# Reading a nanobody's interface with HssR, mutation by mutation

The target is the heme response regulator HssR from Bacillota, possibly just one domain of it: MILTYKEFSLLACLMENAGRAFTREQLLETVWGYDYEGGTRTVDVHVQTLRTKLGESGRFIETVRGVGYRFGE

The starting binder is a 126-residue nanobody (VHH): DVQLVESGGGLVQAGGSLRLSCAASGFTIIDHTIYWGRQAPGKGREWVSGIIRGSGITAYASSVKGRFTISRDNAKNTLYLQMNNLKPEDTALYYCVKLKDGSIGGYFNNFDFFYWGQGTQVTVSS

This is the structural model for those sequences.
Amino acid sequence: MILTYKEFSLLACLMENAGRAFTREQLLETVWGYDYEGGTRTVDVHVQTLRTKLGESGRFIETVRGVGYRFGE
Amino acid sequence: DVQLVESGGGLVQAGGSLRLSCAASGFTIIDHTIYWGRQAPGKGREWVSGIIRGSGITAYASSVKGRFTISRDNAKNTLYLQMNNLKPEDTALYYCVKLKDGSIGGYFNNFDFFYWGQGTQVTVSS
């Protein structure tokens, strides 16, 4: 699978914590770091890209309404 | 203590193949997400490939698409990088890389967040 480092890091974060919902802010801090000056929309863009690159397995990256994202089982 | 020892580098002609090894100690390789990185002359360190802990899902940078394969041997606590169809652009010092516990990923070239091995030199002649 061809990913950027950030895409890989985001995927690893979600998969290593399967079942745990993360807020966009939590993902931004965990993957991009505390000193990242971009907004939380970068998380949404990366999730969309990951879902596309994963094909059918993209369904495991779930939107948790009012919270953020998680990796399902 | 965490220790990463790379080997298998060398001089090879374009189109050739090499297999790099990374012997890990101080942690169990299956329990951690592990990376290959590289640094070409005069450039910063770049992420090449990674394997996600547990699942073993692998990913690659676009620059090595279809040519490199990451794998691990959990019994030997060793990470591998099979490099095929090598190009002069692949010339670099290759590193085995592990994120420090409790650290955030940030930029890949941030030395303070990662353990890095000493590297193994790969030189691809035209």
């Amino acid at each position: 699978m061809i990913l950027t480092y950030k895409e890989f890091s985001l995927l690893a974060c979600l998969m290593e914590n399967a079942g745990r919902a993360f807020t966009r802010e939590q993902l931004l801090e965990t993957v991009w770091g505390y000193d990242y000056e971009g907004g939380t929309r970068t998380v949404d863009v990366h999730v969309q890209t990951l879902r596309t690159k994963l094909g059918e397995s993209g369904r495991f990256i779930e939107t948790v309404r009012g919270v953020g994202y998680r990796f399902g089982e | 203590d965490v220790q990463l020892v790379e080997s298998g580098g060398g001089l090879v002609q374009a189109g050739g193949s090499l297999r790099l090894s990374c012997a890990a100690s101080g942690f169990t390789i299956i329990d951690h997400t592990i990376y290959w990185g590289r640094q070409a002359p005069g450039k910063g360190r770049e992420w090449v490939s990674g394997i996600i802990r547990g699942s073993g899902i692998t990913a690659y940078a676009s620059s090595v698409k279809g040519r490199f394969t990451i794998s691990r041997d959990n019994a030997k606590n060793t990470l591998y990088l099979q490099m095929n169809n090598l190009k002069p652009e692949d010339t670099a010092l290759y590193y085995c890389v592990k994120l420090k516990d409790g650290s955030i990923g940030g930029y890949f070239n941030n030395f303070d967040f990662f353990y890095w091995g000493q590297g193994t030199q790969v030189t691809v002649s035209s």

The site centres on a target helix carrying Tyr5, Phe8, Leu11, Ala12, Met15 and Glu16. It extends to the target's N-terminal residues, Met1 to Thr4, and to a neighbouring helix and loop around Thr30. The nanobody's CDR1, CDR2 and framework Trp47 surround the target's Phe8, while CDR3 reaches toward its Lys6 and Thr30. Numbering runs sequentially along each chain, without an antibody scheme.

All structures and binding effects here are computed, not measured, and may be mistaken. Each candidate is made from the incumbent, the best design so far, and compared with it. Mutations are always in the binder.

## Ile34Met and Ile104Leu

Q: What happens with methionine in place of Ile34 in CDR1 and leucine in place of Ile104 in CDR3?

A: The candidate is more likely to bind, by the model, and becomes the incumbent. Binder position 34 makes no lasting contact with the target in either form. Ile104 lies against the target's Thr30 and Tyr34, whereas leucine keeps only Thr30. These contacts do not explain the gain, and neither mutation can claim it alone.

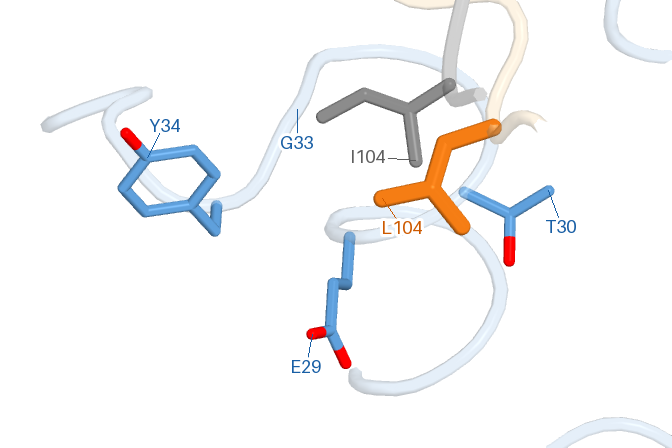
Leucine in place of Ile104 near the target's Thr30 and Tyr34, with the old side chain gray, the new one orange and target residues blue. Here and below, any dashes link polar atoms that lie close in one sampled model; a bond that most other predictions lack is treated as absent in the text.

## Ala59Val and Leu104Lys

Q: How does valine in place of Ala59 in CDR2 fare, together with lysine in place of Leu104?

A: The model finds binding far less likely, so the incumbent stays. Valine keeps alanine's contacts with the target's Leu3 and Phe8 and adds Met1, but lysine only grazes the target's Thr30. The binder shifts, and its Gly106 loses a backbone hydrogen bond to the target's Lys6. Crowding at 59, weaker packing at 104, or both could be responsible.

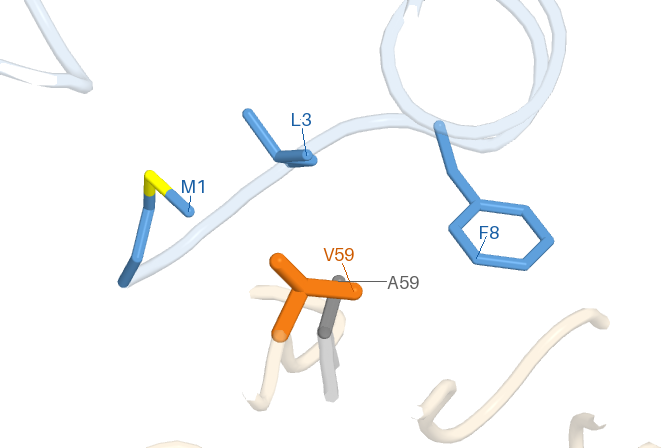
Valine in place of Ala59, with the target's Met1, Leu3 and Phe8.

## Ile52Ala and Arg53Pro

Q: What about alanine in place of Ile52 and proline in place of Arg53, both in CDR2?

A: This pair is far less likely to bind, by the model, and is dropped. Ile52 covers the target's Phe8, Leu11, Ala12 and Met15; alanine reaches only Phe8 and Met15. Proline gives up arginine's hydrogen bond to the backbone of the target's Glu16 and makes little contact. The binder's Thr33 gains contacts with the target's Ala12 and Glu16, but these apparently cannot offset a poorly covered hydrophobic patch or a stiffened loop.

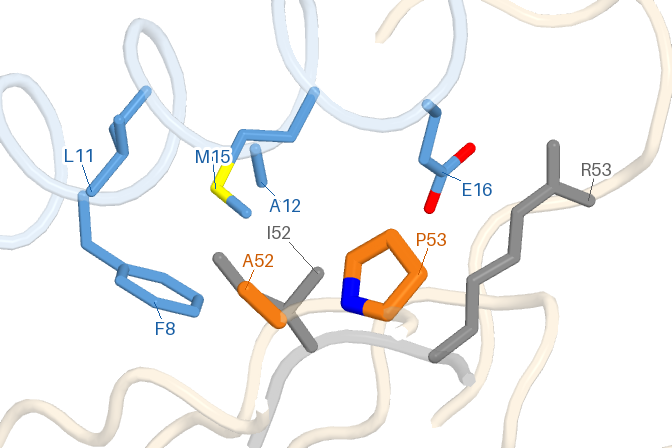
Alanine in place of Ile52 and proline in place of Arg53, beside the target's Phe8, Leu11, Ala12, Met15 and Glu16.

## Asp31Arg

Q: Does arginine in place of Asp31 in CDR1 matter?

A: The predicted chance of binding is about the same, and the incumbent stands. Neither residue holds a contact with the target, which probably explains why even a charge reversal passes unnoticed.

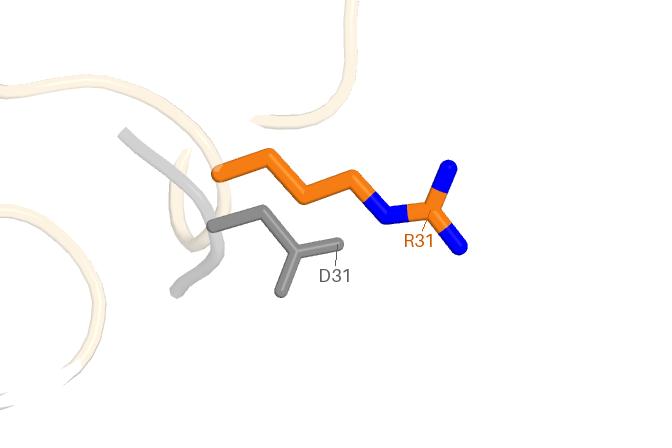
Arginine in place of Asp31, with no target residue near enough to draw.

## Arg53Ala

Q: What comes of alanine in place of Arg53 in CDR2?

A: By the model, binding becomes more likely, and Ala53 is carried forward. Alanine still rests against the target's Glu16, though the hydrogen bond to that residue's backbone is gone. That bond is evidently dispensable. A small side chain may settle here at less cost than a long, flexible one, but the contacts alone do not show why it helps.

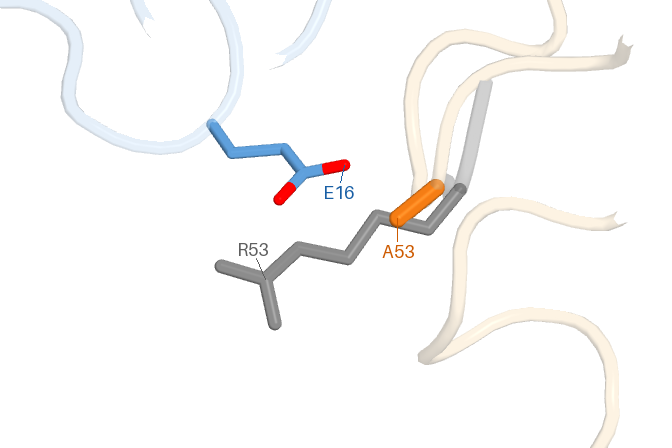
Alanine in place of Arg53, next to the target's Glu16.

## Ile30Leu

Q: How does leucine in place of Ile30 in CDR1 compare?

A: The model sees about the same likelihood of binding, so Ile30 stays. One hydrophobic isomer replaces another, and neither engages the target consistently.

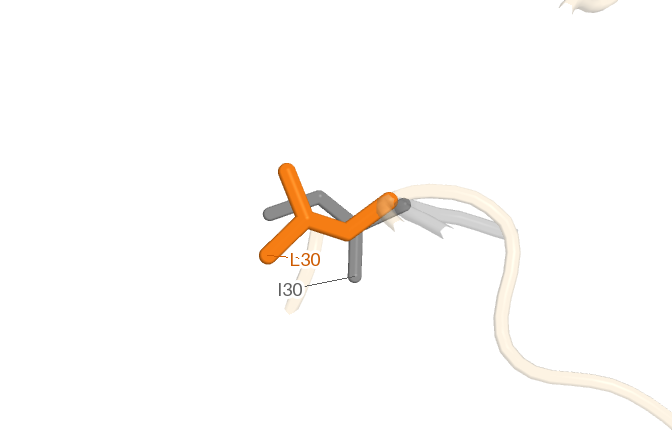
Leucine in place of Ile30, with no target residue within drawing range.

## Ala59Tyr

Q: What follows from tyrosine in place of Ala59 in CDR2?

A: The candidate is far less likely to bind, by the model, and is set aside. Alanine sits against the target's Leu3 and Phe8; tyrosine meets Thr4, Tyr5 and Phe8 as the binder moves. Some new contacts form elsewhere, but the binder's Trp47 loses the target's Leu3 and Thr4, and its Tyr35 loses Tyr5. Both larger residues tried at 59 come with a displaced binder, suggesting a tight space.

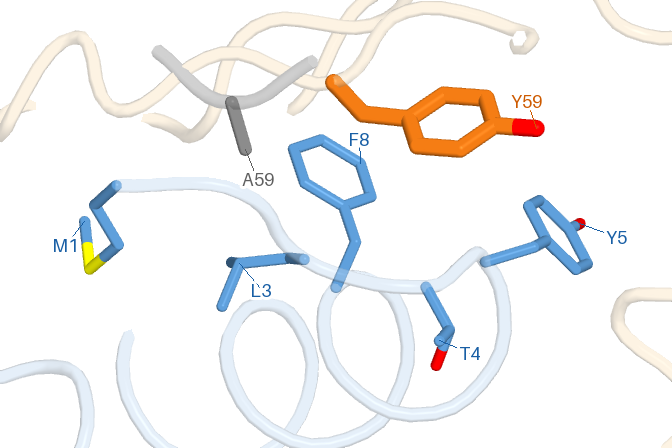
Tyrosine in place of Ala59, with the target's Met1, Leu3, Thr4, Tyr5 and Phe8.

## Thr33Ser and Thr58Asn

Q: What is the effect of serine in place of Thr33 in CDR1, with asparagine in place of Thr58 in CDR2?

A: Binding is less likely in the model, and the incumbent holds. Serine preserves the hydrogen bond to the target's Glu16 but, lacking threonine's methyl group, loses Phe8. Asn58 forms a backbone hydrogen bond with the target's Met1, which threonine only brushes. The lost packing is a plausible cause, though the mutations are not tested separately.

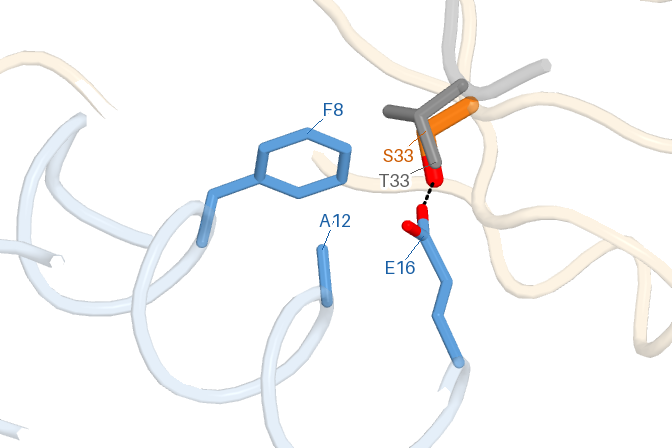
Serine in place of Thr33, near the target's Phe8, Ala12 and Glu16.

## Thr33Arg

Q: And arginine in place of Thr33?

A: It is about as likely to bind, by the model, and is not adopted. Arginine lies along the target's Phe8, Ala12 and Glu16, and turns the hydrogen bond with Glu16 into a salt bridge. The binder's Ile52 and Ala53 also gain contacts with that glutamate, while its Tyr107 leaves the target's Lys6. Arginine seems to do both of threonine's jobs, packing with its stem and pairing with its tip.

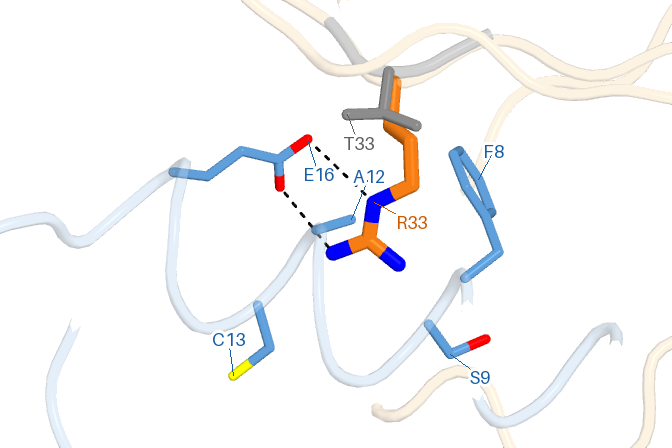
Arginine in place of Thr33, among the target's Phe8, Ser9, Ala12, Cys13 and Glu16.

## Ile52Gln and Gly105Leu

Q: How does the binder take glutamine in place of Ile52 in CDR2 and leucine in place of Gly105 in CDR3?

A: The model rates it far less likely to bind, and both mutations are discarded. No reliable binding arrangement emerges, so new contacts cannot be read. In the incumbent, Ile52 covers a hydrophobic patch and Gly105's backbone hydrogen-bonds to the target's Tyr5. A polar amide on that patch or added bulk in CDR3 could each be disruptive.

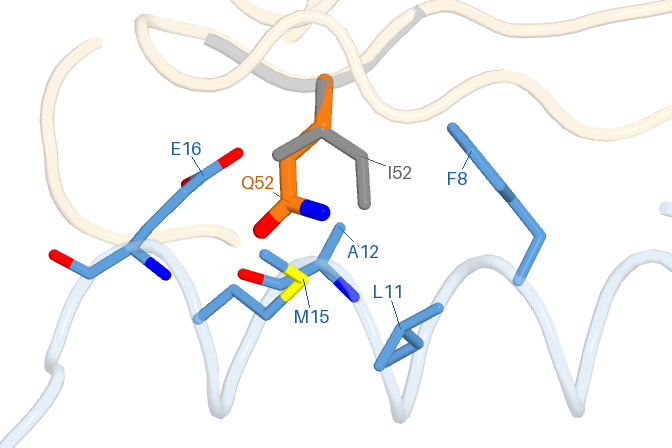
Glutamine in place of Ile52, overlaid on the incumbent's pose by the target's Phe8, Leu11, Ala12, Met15 and Glu16.

## Thr33Leu

Q: What does leucine in place of Thr33 do?

A: Predicted binding becomes far less likely, so threonine remains. Leucine touches the target's Phe8 and Ala12 but cannot hydrogen-bond to Glu16. The binder's Gly105 and Tyr107 also lose their contacts with the target's Tyr5 and Lys6, respectively. Hydrophobic contact appears to be a poor substitute for a partner to the glutamate.

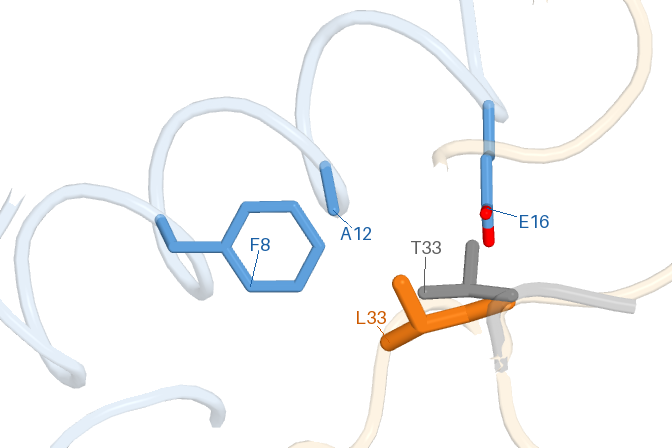
Leucine in place of Thr33, facing the target's Phe8, Ala12 and Glu16.

## Ala53Arg and Gly106Leu

Q: What results from arginine in place of Ala53 in CDR2, plus leucine in place of Gly106 in CDR3?

A: The model's odds of binding are about unchanged, and the incumbent is kept. Arginine now forms a salt bridge with the target's Glu16. Leucine retains the backbone hydrogen bond to the target's Lys6 and adds packing against Val31, Trp32 and Gly33, while the binder's Tyr107 loses Lys6. Since alanine beat arginine at 53 earlier, opposing effects may be cancelling.

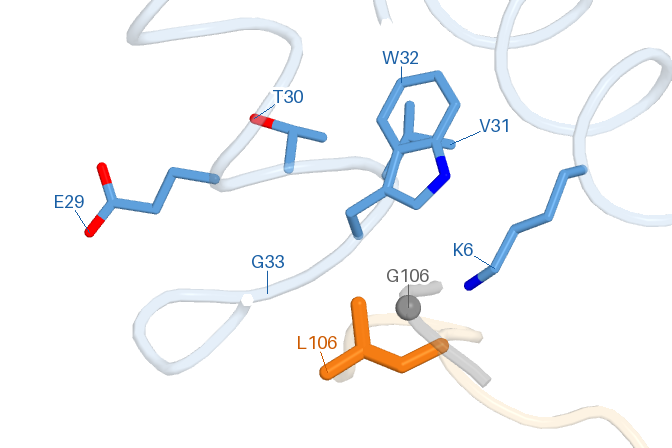
Leucine in place of Gly106, with the target's Lys6 and Glu29 through Gly33.

## Thr33Val

Q: Where does valine in place of Thr33 leave the design?

A: Far less likely to bind, by the model, so it is not kept. Valine has nearly threonine's shape, with a methyl replacing the hydroxyl. It still meets the target's Phe8 but loses the Glu16 hydrogen bond. The binder's Tyr107 also leaves the target's Lys6, but that happens harmlessly with Arg33, so the missing hydroxyl is the likelier cause.

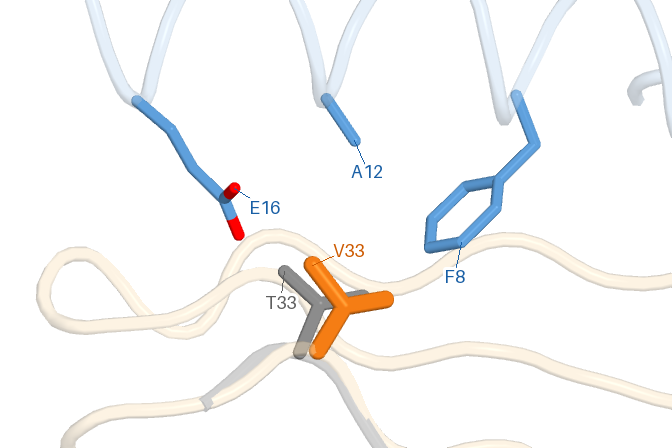
Valine in place of Thr33, alongside the target's Phe8, Ala12 and Glu16.

## Thr33His and Gly106Met

Q: What about histidine in place of Thr33, with methionine in place of Gly106?

A: This candidate is less likely to bind, by the model, and the incumbent stays. Histidine hydrogen-bonds to the target's Glu16 but trades Phe8 for Ala12. Methionine loses the backbone bond to the target's Lys6 and only skims Tyr5 and Thr30. The binder's Ala53 and Tyr107 also lose packing. Either mutation could account for the decline.

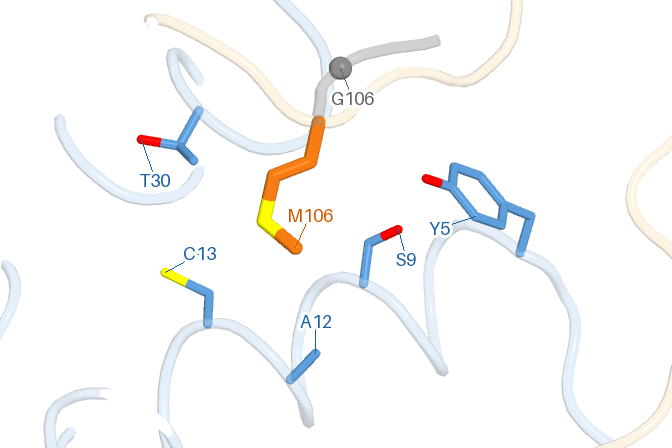
Methionine in place of Gly106, with the old binder overlaid on the new pose, near the target's Tyr5, Ser9, Ala12, Cys13 and Thr30.

## Tyr35Leu and Thr58Ile

Q: How do leucine in place of Tyr35 in CDR1 and isoleucine in place of Thr58 in CDR2 perform?

A: The model makes binding less likely, and neither is retained. Tyr35 lies against the target's Tyr5 and Phe8; leucine keeps only Phe8. Ile58 gains a backbone hydrogen bond with the target's Met1, and the binder's Leu104 reaches the target's Cys13. Lost aromatic packing may outweigh these gains, although both candidates altered at 58 also decline.

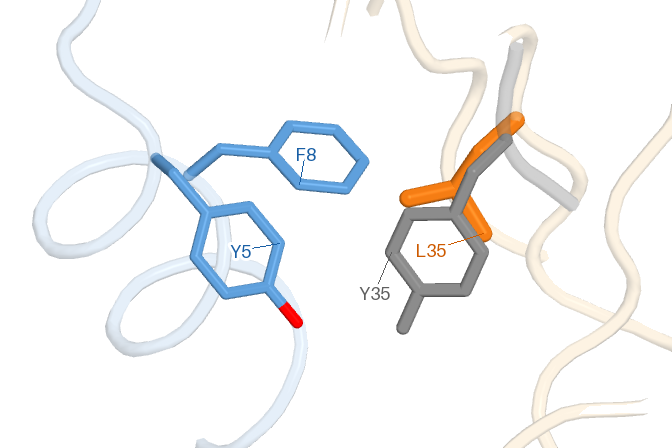
Leucine in place of Tyr35, with the target's Tyr5 and Phe8.

## Ile57Asp and Tyr107Arg

Q: What happens with aspartate in place of Ile57 in CDR2 and arginine in place of Tyr107 in CDR3?

A: Binding is far less likely, by the model, which cannot place this binder with confidence. The incumbent remains, with Ile57 against the target's Met15 and Tyr107 against its Lys6. The mutations would put a negative charge on a hydrophobic surface and a positive charge beside a lysine, and either might be costly.

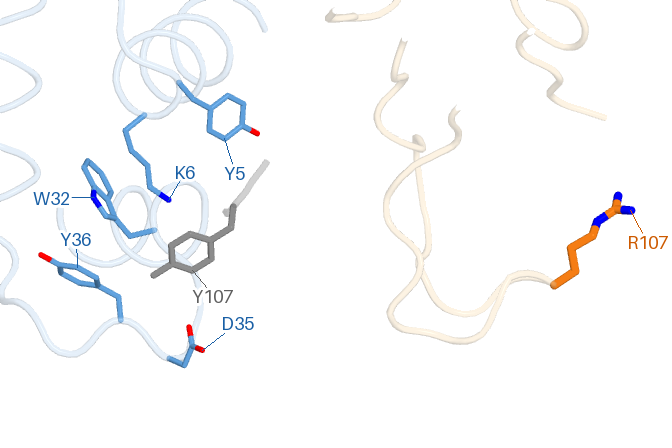
Arginine in place of Tyr107, overlaid on the incumbent's pose near the target's Tyr5, Lys6, Trp32, Asp35 and Tyr36.

## Ile30Leu and Gly54Leu

Q: What comes of leucine in place of Ile30 in CDR1, together with leucine in place of Gly54 in CDR2?

A: The candidate is more likely to bind, by the model, and takes over as incumbent. Neither position has a lasting target contact before or after, yet the binder's Tyr107 gains packing against the target's Trp32. Leu30 alone made no difference, which points to Leu54 or the combination. The effect is presumably indirect, perhaps through loop shape.

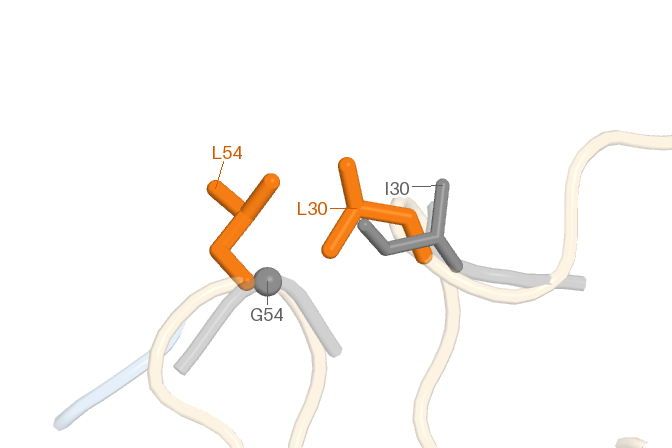
Leucines in place of Ile30 and Gly54, with no target residue close enough to show.

## Tyr35Phe

Q: How does phenylalanine in place of Tyr35 in CDR1 fare?

A: The model judges it less likely to bind, so tyrosine stays. The ring still meets the target's Tyr5 and Phe8, while the binder's Tyr107 slips off the target's Lys6. The hydroxyl seems to matter, but its role is not apparent from the contacts.

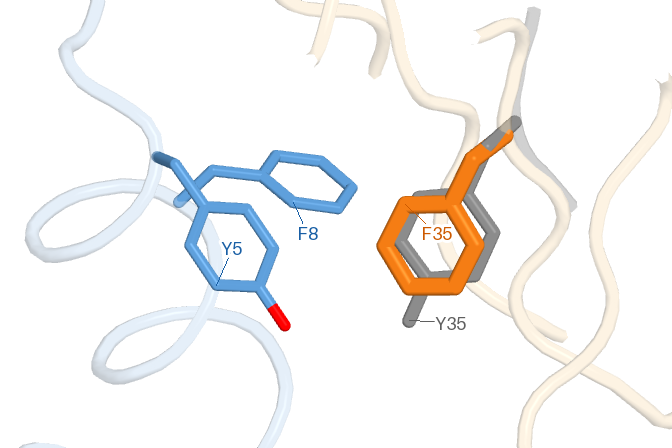
Phenylalanine in place of Tyr35, beside the target's Tyr5 and Phe8.

## Tyr107Asn

Q: What is the effect of asparagine in place of Tyr107 in CDR3?

A: It is about equally likely to bind, by the model, and the incumbent stands. Tyrosine rests on the target's Lys6 and Trp32 and hydrogen-bonds to Trp32's backbone; asparagine merely brushes Tyr5, Lys6 and Val31. Losing so much contact at no clear cost suggests this side chain carries little of the interface.

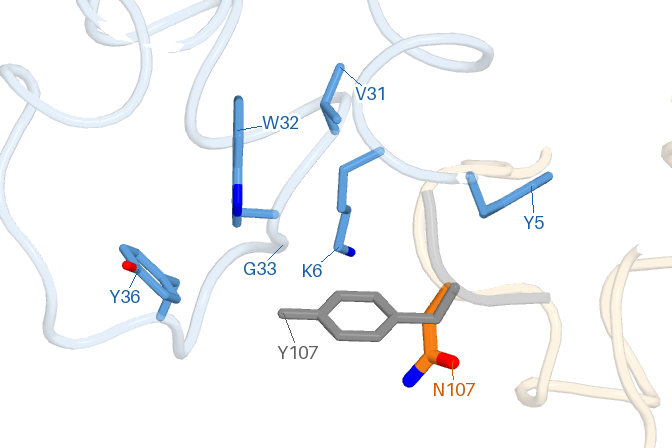
Asparagine in place of Tyr107, with the target's Tyr5, Lys6, Val31, Trp32, Gly33 and Tyr36.

## The resulting design

The best design overall has this sequence: DVQLVESGGGLVQAGGSLRLSCAASGFTILDHTMYWGRQAPGKGREWVSGIIALSGITAYASSVKGRFTISRDNAKNTLYLQMNNLKPEDTALYYCVKLKDGSLGGYFNNFDFFYWGQGTQVTVSS

It carries leucine in place of Ile30, Gly54 and Ile104, methionine in place of Ile34, and alanine in place of Arg53. By the model, it is far more likely to bind than the starting nanobody, and its interface is predicted with confidence.

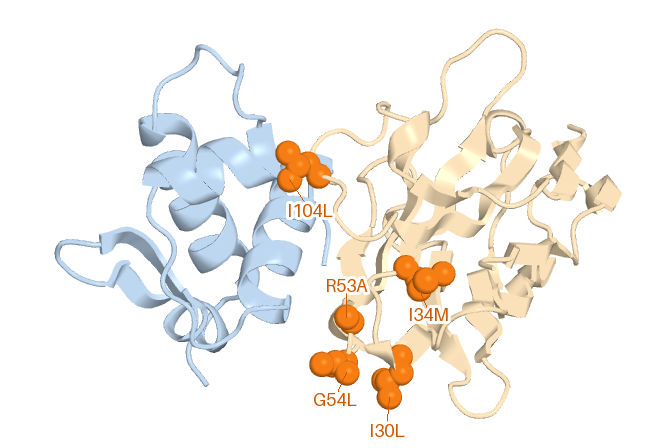
The final complex, with the target pale blue, the binder pale orange and side chains that differ from the start as orange spheres.

## What the predictions favor

The predictions favor keeping the target's Phe8 enclosed by the binder's Thr33, Tyr35, Trp47, Ile52 and Ala59. Position 33 does best when it both packs against that ring and offers the target's Glu16 a polar partner, as threonine and arginine do. Position 35 prefers tyrosine, and alanine suits 53 and 59. Hydrophobic residues at 52 and 57 appear to suit the patch around the target's Met15, though they were changed only alongside other mutations.

At the edges, the favored design keeps backbone hydrogen bonds from binder Tyr60 to target Met1 and Leu3, and from binder Gly105 and Gly106 to target Tyr5 and Lys6. Its Leu104 covers the target's Thr30. Binder positions 31 and 107 tolerate the single changes tried, while Leu54, paired with Leu30, seems to help without touching the target.

The predictions argue against a purely hydrophobic side chain at 33 and bulk at 59, and more tentatively against shrinking Ile52 or putting polar or charged groups on the hydrophobic patch. An added salt bridge or extra contact does not by itself make predicted binding more likely.